# A Nanobody on a Strand-and-Loop Surface of a DUF4198 Protein

The target is a DUF4198 domain-containing protein from Bacillales, and the sequence shown may be one domain of it. The binder is a nanobody, a single antibody domain that makes contact mainly through three loops, CDR1 to CDR3. Structures and binding effects here are all computed estimates, and only experiments could confirm them.

Target sequence: MSSIKGTKRKKATMTMIAVPTIIVARETSNLSGQVKVNGRPKPGIVVVFATENTFGVVIPAFTITDAKGNFTAKFRSFINPDQPGFRAVTVTAALPSFPGISASSVIAILRGPGSRNKVNRRKIVQRNSAKVRSVGKTKLVLRK

Starting nanobody: EVQLVESGGGLVQAGGSLRLSCVASGITLIGKVLAWYRQPPGNERDWVATISDDISAEADSVKGRFTVSRDNAKNTLYLQMNSLEPEDTATYYCWDFNNKIWGQGTLVTVSS

Predicted starting complex, target first:
């Protein structure tokens, strides 16, 4: 009789960020976030991740919030290094216990250098990151 | 055609056990995040359990009584339900988070 009222009264929110939001091919971005229920961080909540799996994967595929309601995972890129430009990929987290609650992060994957040569990846990511921010005048950033 | 087909539901006395199956066709379950949900009469669908290749989790209301598992060779997801209670009465559905596909459901009725 009263079970319907109890079920409909819980409210959940979730946040998630990706750091970094710009990576080179085959690199990872660290995902982290928090789940709150009725305004308070909630441990023991399952968080499921989904992404456009052609370009990468999230590891683990789902996780459980810790004592402070926090969760972490990693997105790893599979991008083919011969593809030109960059590819934006959305990673979405969902809560099986709270349908309709989700959070998303967008990760830009830059084309990597030649697959057989090692390069200074920190320098490439920083330079390409600056280009992405500064290309507000290009098709990738300007609009449209 | 991609399908998820549940079976194993039925009428059972309180304290009894049932094993539900969800057979996938047109897709492999490997690499997927899969779940069981249930919909009690007149209510919304509730999460029951989730499983990936590596780990599983069950809702607090069924933990210790229900176990989700899979058999990759048979492309089948399972839900073992023990110590059933009348409150477990629902239509049980399997769900694929990756392909966003529901099964048709199987009815479980637990009598007192």
């Amino acid at each position: 009789m009263s079970s319907i009222k109890g079920t409909k009264r819980k409210k959940a929110t979730m946040t998630m960020i990706a750091v970094p939001t710009i990576i080179v091919a085959r690199e990872t971005s660290n995902l982290s976030g928090q789940v709150k229920v009725n305004g308070r961080p909630k441990p023991g909540i399952v968080v499921v991740f989904a992404t456009e799996n052609t370009f990468g994967v999230v590891i683990p595929a789902f996780t459980i919030t810790d004592a402070k309601g926090n969760f972490t995972a990693k997105f790893r890129s599979f991008i083919n290094p011969d593809q030109p430009g960059f590819r934006a990929v959305t990673v979405t987290a969902a809560l099986p216990s709270f349908p309709g609650i989700s959070a998303s992060s967008v990760i830009a994957i830059l084309r990597g250098p030649g697959s057989r040569n090692k390069v200074n990846r920190r320098k490439i990511v920083q330079r390409n990151s600056a280009k992405v921010r500064s290309v507000g005048k290009t098709k990738l950033v300007l609009r449209k | 055609e991609v399908q998820l087909v549940e079976s194993g539901g039925g009428l059972v006395q309180a304290g009894g056990s049932l094993r539900l199956s969800c057979v996938a066709s047109g897709i492999t379950l490997i690499g997927k995040v899969l779940a069981w949900y249930r919909q009690p009469p007149g209510n919304e669908r509730d999460w029951v359990a989730t499983i990936s290749d590596d780990i599983s989790a069950e809702a607090d209301s069924v933990k210790g009584r229900f176990t989700v598992s899979r058999d990759n060779a048979k492309n089948t997801l399972y839900l073992q339900m023990n110590s059933l209670e009348p409150e477990d009465t629902a239509t049980y559905y399997c769900w694929d988070f990756n392909n966003k596909i529901w099964g048709q459901g199987t009815l479980v009725t637990v009598s007192s």

Residues are numbered sequentially along each chain shown, not by an antibody scheme.

## The site at the start

In the starting model, the nanobody covered a largely nonpolar surface. Its Val33 (CDR1) and Phe97 (CDR3) packed against the target's Val48, a strand residue. Phe97 also reached the target's Pro96, in a loop, where the framework residues Tyr37 and Trp47 packed too. The Tyr37 side chain added a hydrogen bond to the backbone of Pro96. In CDR2, Thr50, Ile55 and Ala57 gathered around the target's Phe62.

Each variant below was compared with the parent sequence, meaning the best design up to that point.

## CDR1 and CDR3 around Val48

The first variant joined an edit in CDR2 to one in CDR3, S52N + F97M. Versus the parent sequence, it was probably much the weaker binder, and neither edit was kept. Ser52 had made only slight contact with the target's Ala61 and Phe62, while Phe97 had packed on Val48 and Pro96. The model of the variant was too uncertain to show what replaced those contacts. Losing the aromatic ring at 97 may have hurt, but the pair cannot be separated.

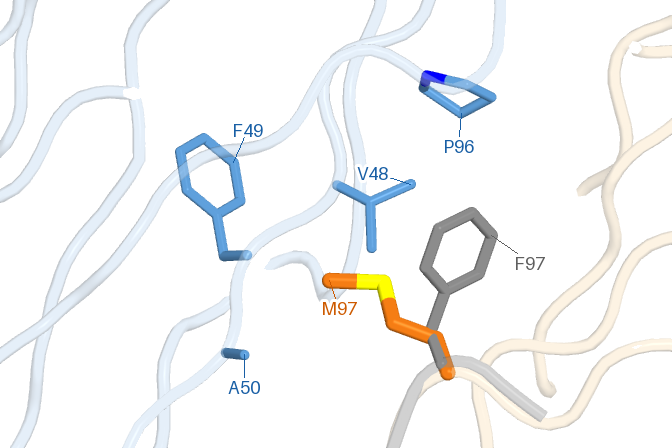
F97M, with the variant laid onto the earlier design's pose: old side chain gray, new one orange, and target residues, including Val48 and Pro96, blue. Here and below, any dashes link polar atoms that lie close in one sampled model; the discussion ignores those that don't recur across predictions.

The next variant carried V33Y, in CDR1. Scoring V33Y suggested much poorer binding to the target, so Val33 stayed. Valine had packed on the target's Val48. Tyrosine is far larger and brings a polar hydroxyl, and the likely problem was fitting that bulk into a space that had held a small side chain. No reliable pose emerged to test the idea.

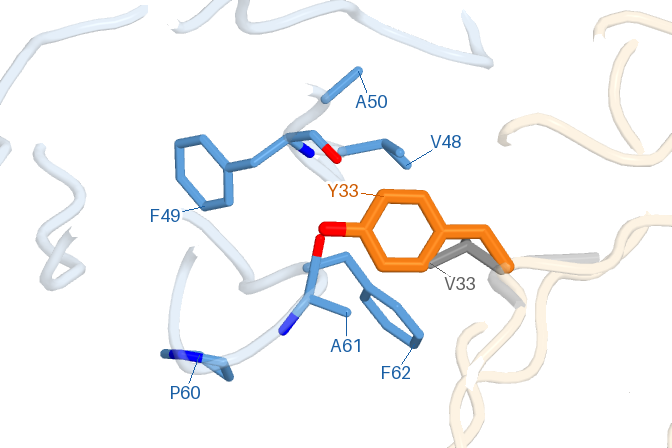
V33Y, with the variant laid onto the earlier design's pose, beside target residues including Val48 and Ala50.

V33I made a gentler change at the same position, adding a single carbon. In the event of V33I, affinity for the target was predicted to decrease sharply, and the parent sequence was again unchanged. Isoleucine is as nonpolar as valine, so lost greasiness cannot be the reason. Size remains a plausible one, though the model again gave no dependable view of the new contacts.

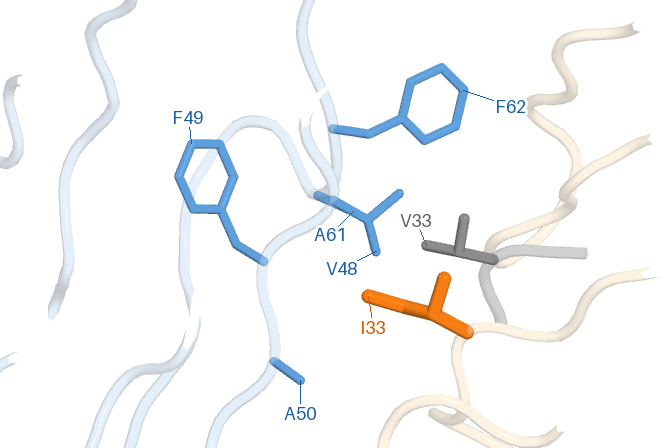
V33I in CDR1, beside target residues including Val48 and Ala50.

## CDR2 at position 52

S52R replaced a small CDR2 side chain with a long, positively charged one. For mutant S52R, target binding was predicted to be enhanced, and Arg52 entered the parent sequence. Ser52 had only grazed Ala61 and Phe62. The Arg52 side chain hydrogen-bonded to the backbone of the target's Phe49 and Val58 and packed on Ala61. The pose also shifted, bringing the binder's Val33 onto Ala50 and its Trp102 onto Pro99. Arginine's reach and its capacity for hydrogen bonds probably account for part of the gain.

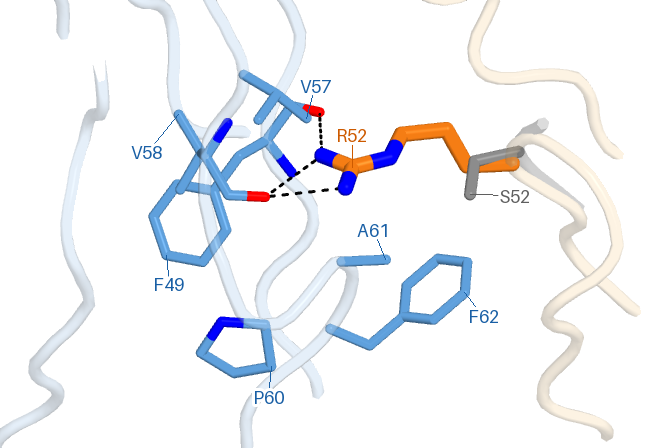
S52R, with the old binder laid onto the new pose, near target residues including Phe49, Val58 and Ala61.

The following variant returned position 52 to serine and changed a nearby CDR2 residue as well: R52S + D54V. Versus the parent sequence, it was probably the weaker binder, and Arg52 and Asp54 were both retained. Ser52 went back to slight contact with Ala61 and Phe62, without the hydrogen bonds. Position 54 had no steady target contact before or after. As the pose moved, Val33 lost Ala50, while Tyr37 and Trp102 lost Pro99. The missing arginine is the likelier cause, but D54V was not tried alone.

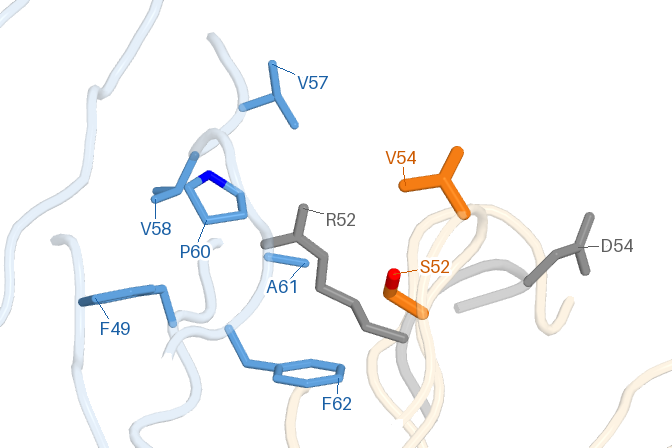
R52S and D54V in CDR2, near target residues including Phe49, Val58 and Ala61.

R52F put an aromatic ring where the arginine had been. Scoring R52F suggested poorer binding to the target, and the edit was dropped. Phe52 packed on both Ala61 and Phe62, so nonpolar contact was not lacking. What it could not supply was a side-chain hydrogen bond to the backbone of Phe49 or Val58, which probably mattered. The shifted pose also lost the contacts of Val33 with Ala50 and of Tyr37 and Trp102 with Pro99.

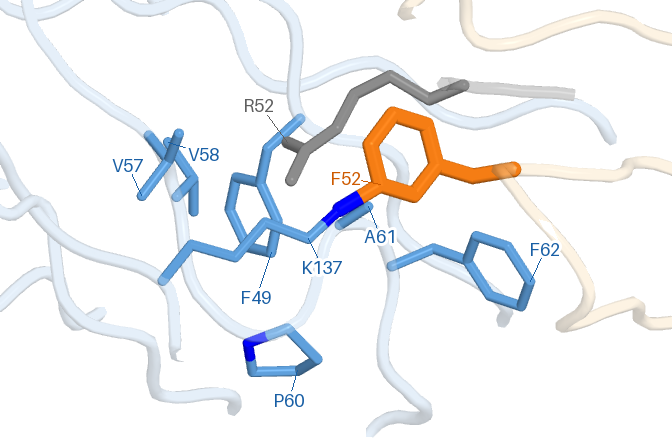
R52F in CDR2, near target residues including Phe49, Val58, Ala61 and Phe62.

## CDR2 and CDR1 across Ala61, Phe62 and Ala50

I51L + I55K changed two CDR2 residues on either side of Arg52. In the event of this pair, affinity for the target was predicted to increase, and both edits joined the parent sequence. Residue 51 touched Phe62 only lightly as either isoleucine or leucine. At 55, isoleucine had packed on Phe62, whereas lysine packed on Ala61. The pose shifted slightly in character rather than gaining an obvious new anchor, so the contacts do not explain the improvement, nor do they show which edit produced it.

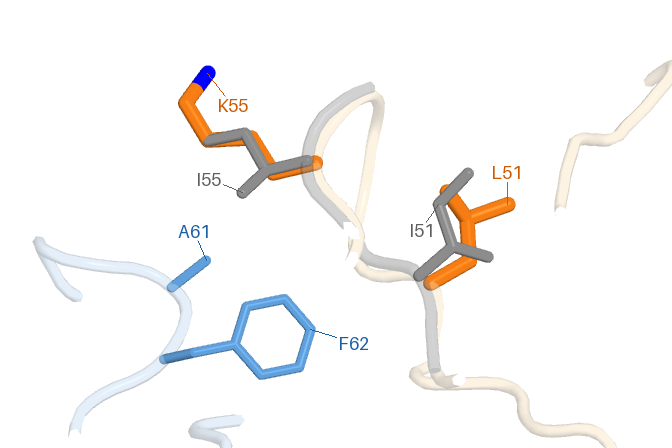
I55K and I51L in CDR2, beside the target's Ala61 and Phe62.

V33L + A57Y enlarged one side chain in CDR1 and another in CDR2. For this double mutant, target binding was predicted to be strongly diminished, and the parent sequence kept Val33 and Ala57. Val33 had packed on Val48 and Ala50, and Ala57 on Phe62. The new pose was too uncertain to read. Added bulk at either position could have disrupted the fit, and the result does not say which mattered more.

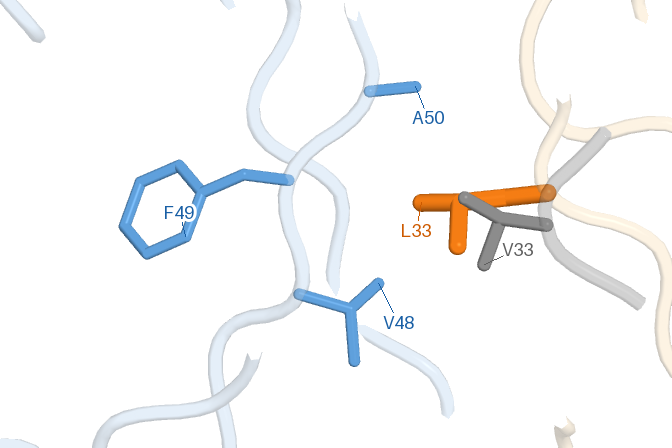
V33L in CDR1, beside the target's Val48, Phe49 and Ala50.

R52W + S56L brought two larger nonpolar side chains into CDR2. Versus the parent sequence, the variant was probably much the weaker binder, and neither edit was adopted. Trp52 kept the packing on Ala61 and Phe62 but not arginine's hydrogen bonds to the backbone of Phe49 and Val58, a loss that probably contributed. Residue 56 merely brushed Phe62 both before and after. Val33 also came away from Ala50, and Tyr37 from Pro99.

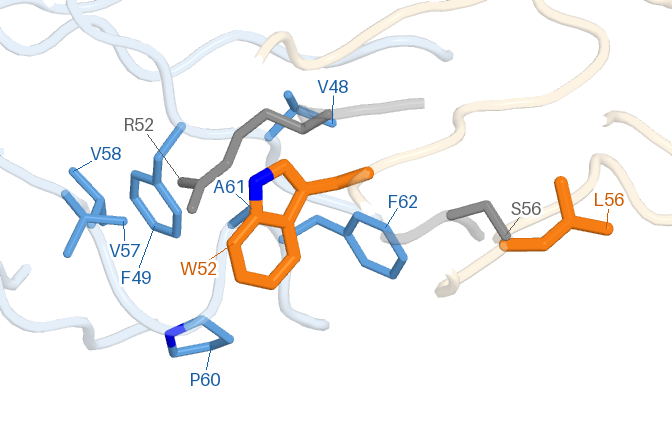
R52W and S56L in CDR2, near target residues including Phe49, Val58, Ala61 and Phe62.

## CDR3 on the proline-bearing loops

W95I exchanged a large aromatic residue in CDR3 for a smaller, branched one. Scoring W95I suggested much poorer binding to the target, so Trp95 remained. The tryptophan had packed on the target's Pro99. Isoleucine is also nonpolar, but it lacks the broad aromatic surface that commonly suits proline, and this may be why it fell short. No trustworthy pose was available for the variant.

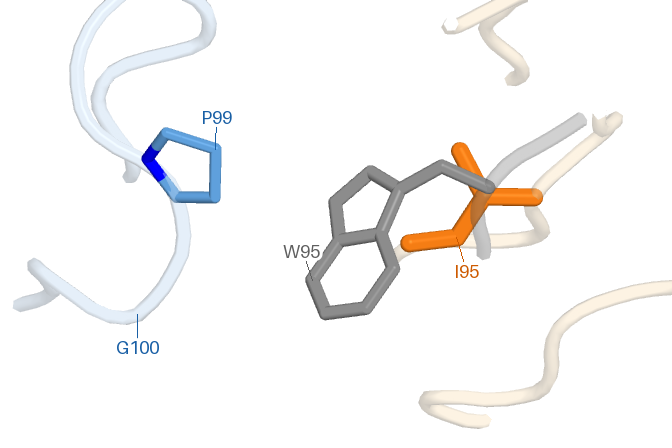
W95I in CDR3, beside the target's Pro99 and Gly100.

F97D placed a negative charge at a CDR3 position that had held an aromatic ring. In the event of F97D, affinity for the target was predicted to decrease sharply, and Phe97 was retained. By this stage, Phe97 packed on Ala94, Leu95, Pro96 and Pro99 of the target. Aspartate is small and charged, a poor substitute in such nonpolar surroundings, which probably explains the drop. The variant's own contacts could not be modelled with confidence.

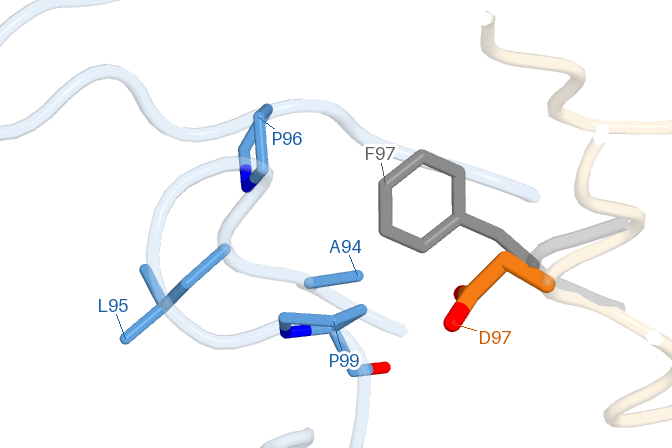
F97D, with the variant laid onto the earlier design's pose, among the target's Ala94, Leu95, Pro96 and Pro99.

## CDR2 again, from position 52 to 56

R52T swapped arginine for a short polar residue. For mutant R52T, target binding was predicted to be strongly diminished, and Arg52 stayed in place. Thr52 still packed on Ala61 and Phe62, but the hydrogen bonds to the backbone of Phe49 and Val58 were gone. Threonine can form hydrogen bonds, so its short reach is the likelier limitation. Val33 also lost its contact with Ala50 as the pose shifted.

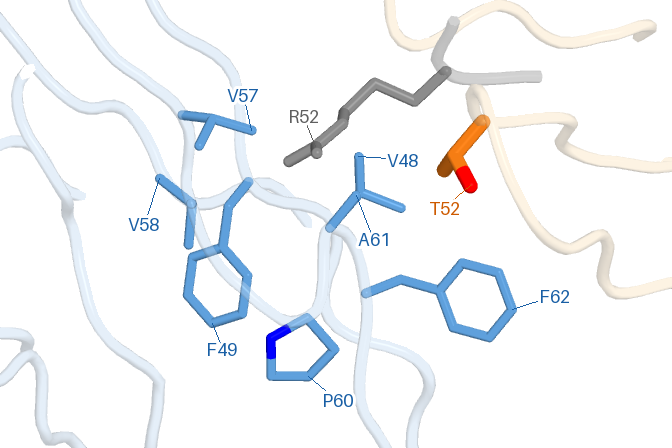
R52T in CDR2, near target residues including Phe49, Val58, Ala61 and Phe62.

S56Q lengthened a polar side chain at the edge of the CDR2 contact. Versus the parent sequence, the S56Q variant was probably the stronger binder, and Gln56 was carried forward. The contacts give no clear reason. Residue 56 only skimmed Phe62 with either side chain, and a hydrogen bond from the binder's Asn98 to the backbone of the target's Thr51 disappeared.

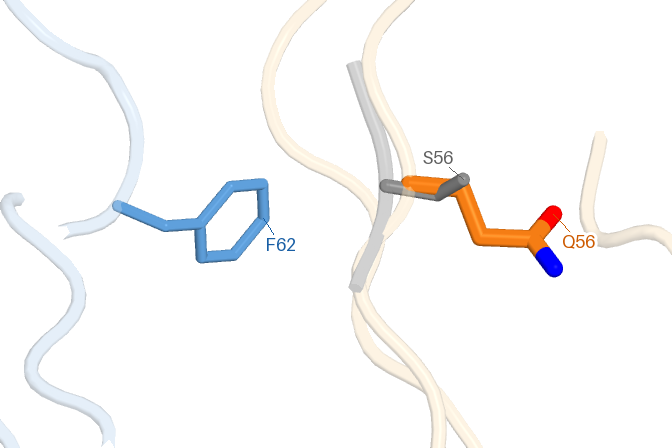
S56Q in CDR2, beside the target's Phe62.

R52D reversed the charge at position 52 and shortened the side chain. Scoring R52D suggested much poorer binding to the target, so the edit went no further. Asp52 packed on Ala61 and Phe62, as arginine had, but lost the hydrogen bond to the backbone of Val58. The pose rearranged: the binder's Glu44 formed a salt bridge with the target's Arg9, while Val33 left Ala50 and Tyr37 left Pro99. The new salt bridge evidently did not offset the losses in the prediction.

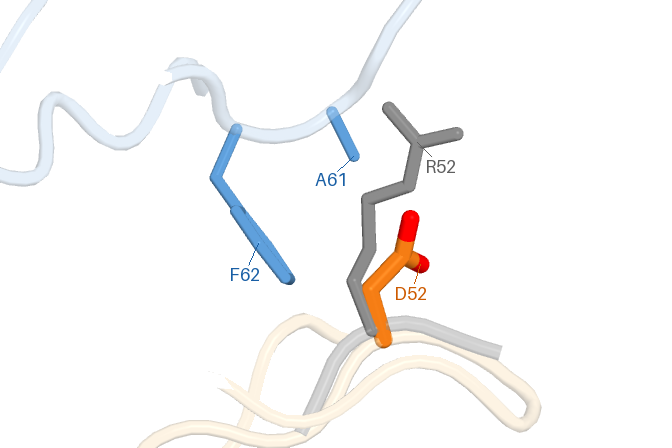
R52D, with the old binder laid onto the new pose, beside the target's Ala61 and Phe62.

## CDR1 beside Asn53, with CDR2 and CDR3

G31K + R52L altered CDR1 and CDR2 together. In the event of this pair, affinity for the target was predicted to decrease sharply, and the parent sequence was left as it was. Gly31 had touched Thr51 and Asn53 lightly, while Arg52 had hydrogen-bonded to the backbone of Val58 and packed on Ala61 and Phe62. Leucine's side chain cannot form that hydrogen bond, a probable part of the loss. The uncertain pose leaves the effect of G31K unknown.

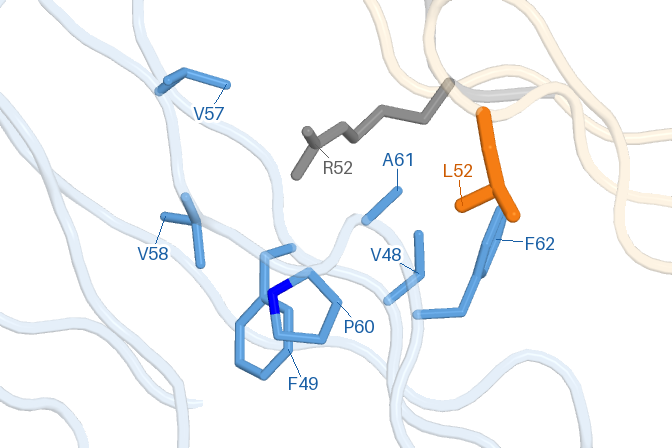
R52L, with the variant laid onto the earlier design's pose, near target residues including Val58, Ala61 and Phe62.

R52K kept the positive charge at position 52 but changed the group carrying it. For mutant R52K, target binding was predicted to be diminished, and Arg52 was kept. Lys52 still packed on Ala61 and Phe62, yet it did not keep the hydrogen bond to the backbone of Val58, and Lys55 lost its packing on Ala61. Positive charge alone was therefore probably not enough.

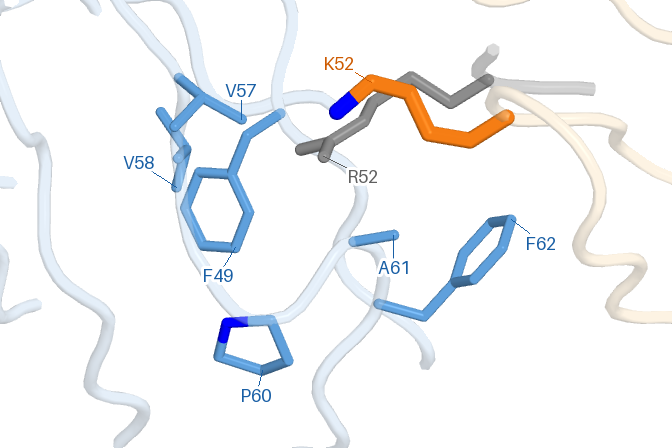
R52K in CDR2, near target residues including Val58, Ala61 and Phe62.

G31L + K100T paired a larger CDR1 side chain with a shorter, uncharged one in CDR3. Versus the parent sequence, the variant was probably much the weaker binder, and both edits were set aside. Leu31 gained packing on Asn53 and Thr54, whereas Thr100 lost the hydrogen bond Lys100 had made to the target's Ser102. Arg52 gained a hydrogen bond to the backbone of Ala61, but Lys55 lost its packing there. The missing Ser102 bond may have contributed, though the edits were not tested apart.

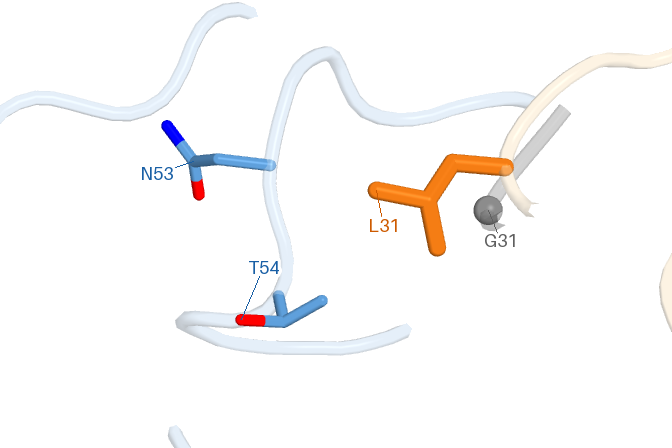
G31L in CDR1, beside the target's Asn53 and Thr54.

I30Q made a nonpolar CDR1 residue polar. Scoring I30Q suggested essentially unchanged binding to the target, and Ile30 was retained. Neither side chain had a steady target contact, which fits the small effect.

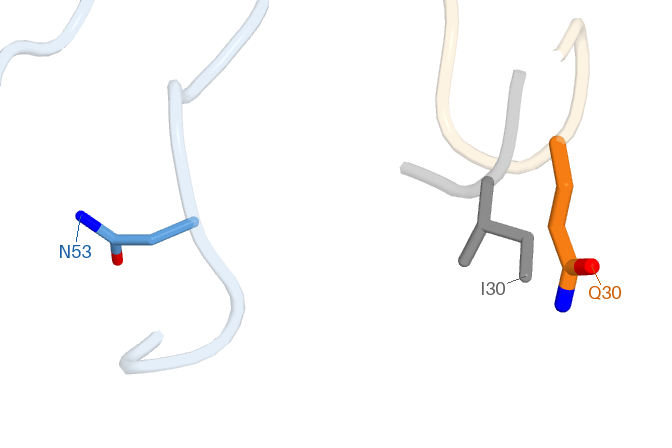
I30Q in CDR1, near the target's Asn53.

## The final design

The best design was the parent sequence that came out of S56Q. It differs from the start by S52R, I51L + I55K and S56Q, and is predicted to bind far better than the starting nanobody, through an interface modelled with confidence.

Final nanobody: EVQLVESGGGLVQAGGSLRLSCVASGITLIGKVLAWYRQPPGNERDWVATLRDDKQAEADSVKGRFTVSRDNAKNTLYLQMNSLEPEDTATYYCWDFNNKIWGQGTLVTVSS

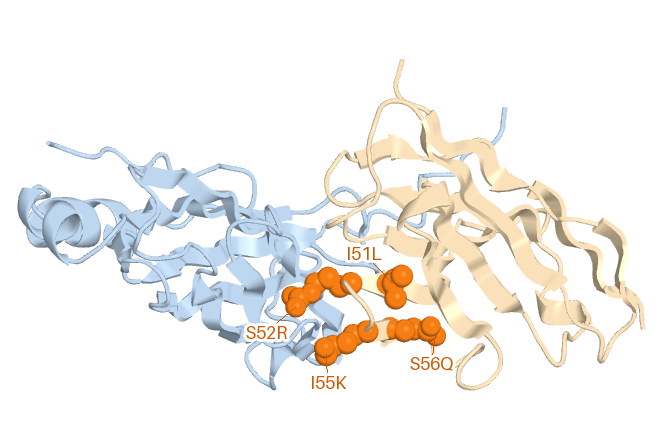
The whole final complex, with the target pale blue, the binder pale orange, and the side chains that differ from the start shown as orange spheres.

## What this target wants from a binder

The predictions favor a nonpolar core with a few well-placed polar contacts. At 33, they favor a small valine against Val48 and Ala50: tyrosine and isoleucine each scored much worse alone, as did leucine alongside A57Y. In CDR3, they favor aromatic residues on the proline-bearing loops, with Trp95 on Pro99 and Phe97 across Ala94, Leu95, Pro96 and Pro99. Aspartate at 97 is best avoided, and methionine also fared badly, though only together with S52N.

Position 52 gives the fullest lesson. The predictions favor arginine, which combines packing on Ala61 and Phe62 with a side-chain hydrogen bond to the target's backbone. Every replacement tried there scored worse, some in combination with other edits. Those with a readable pose kept some contact with Ala61 and Phe62 but lost the backbone hydrogen bond, so neither packing nor positive charge seems sufficient alone.

Other points are less certain. Leu51 and Lys55 were favored as a pair, and Gln56 was favored without a visible cause. Lys100 is worth keeping for its bond to Ser102, although its replacement was tested only with G31L. Tyr37, Trp47, Thr50 and Trp102 also contact the target in the final model, but none was varied, so their importance remains an inference from position alone.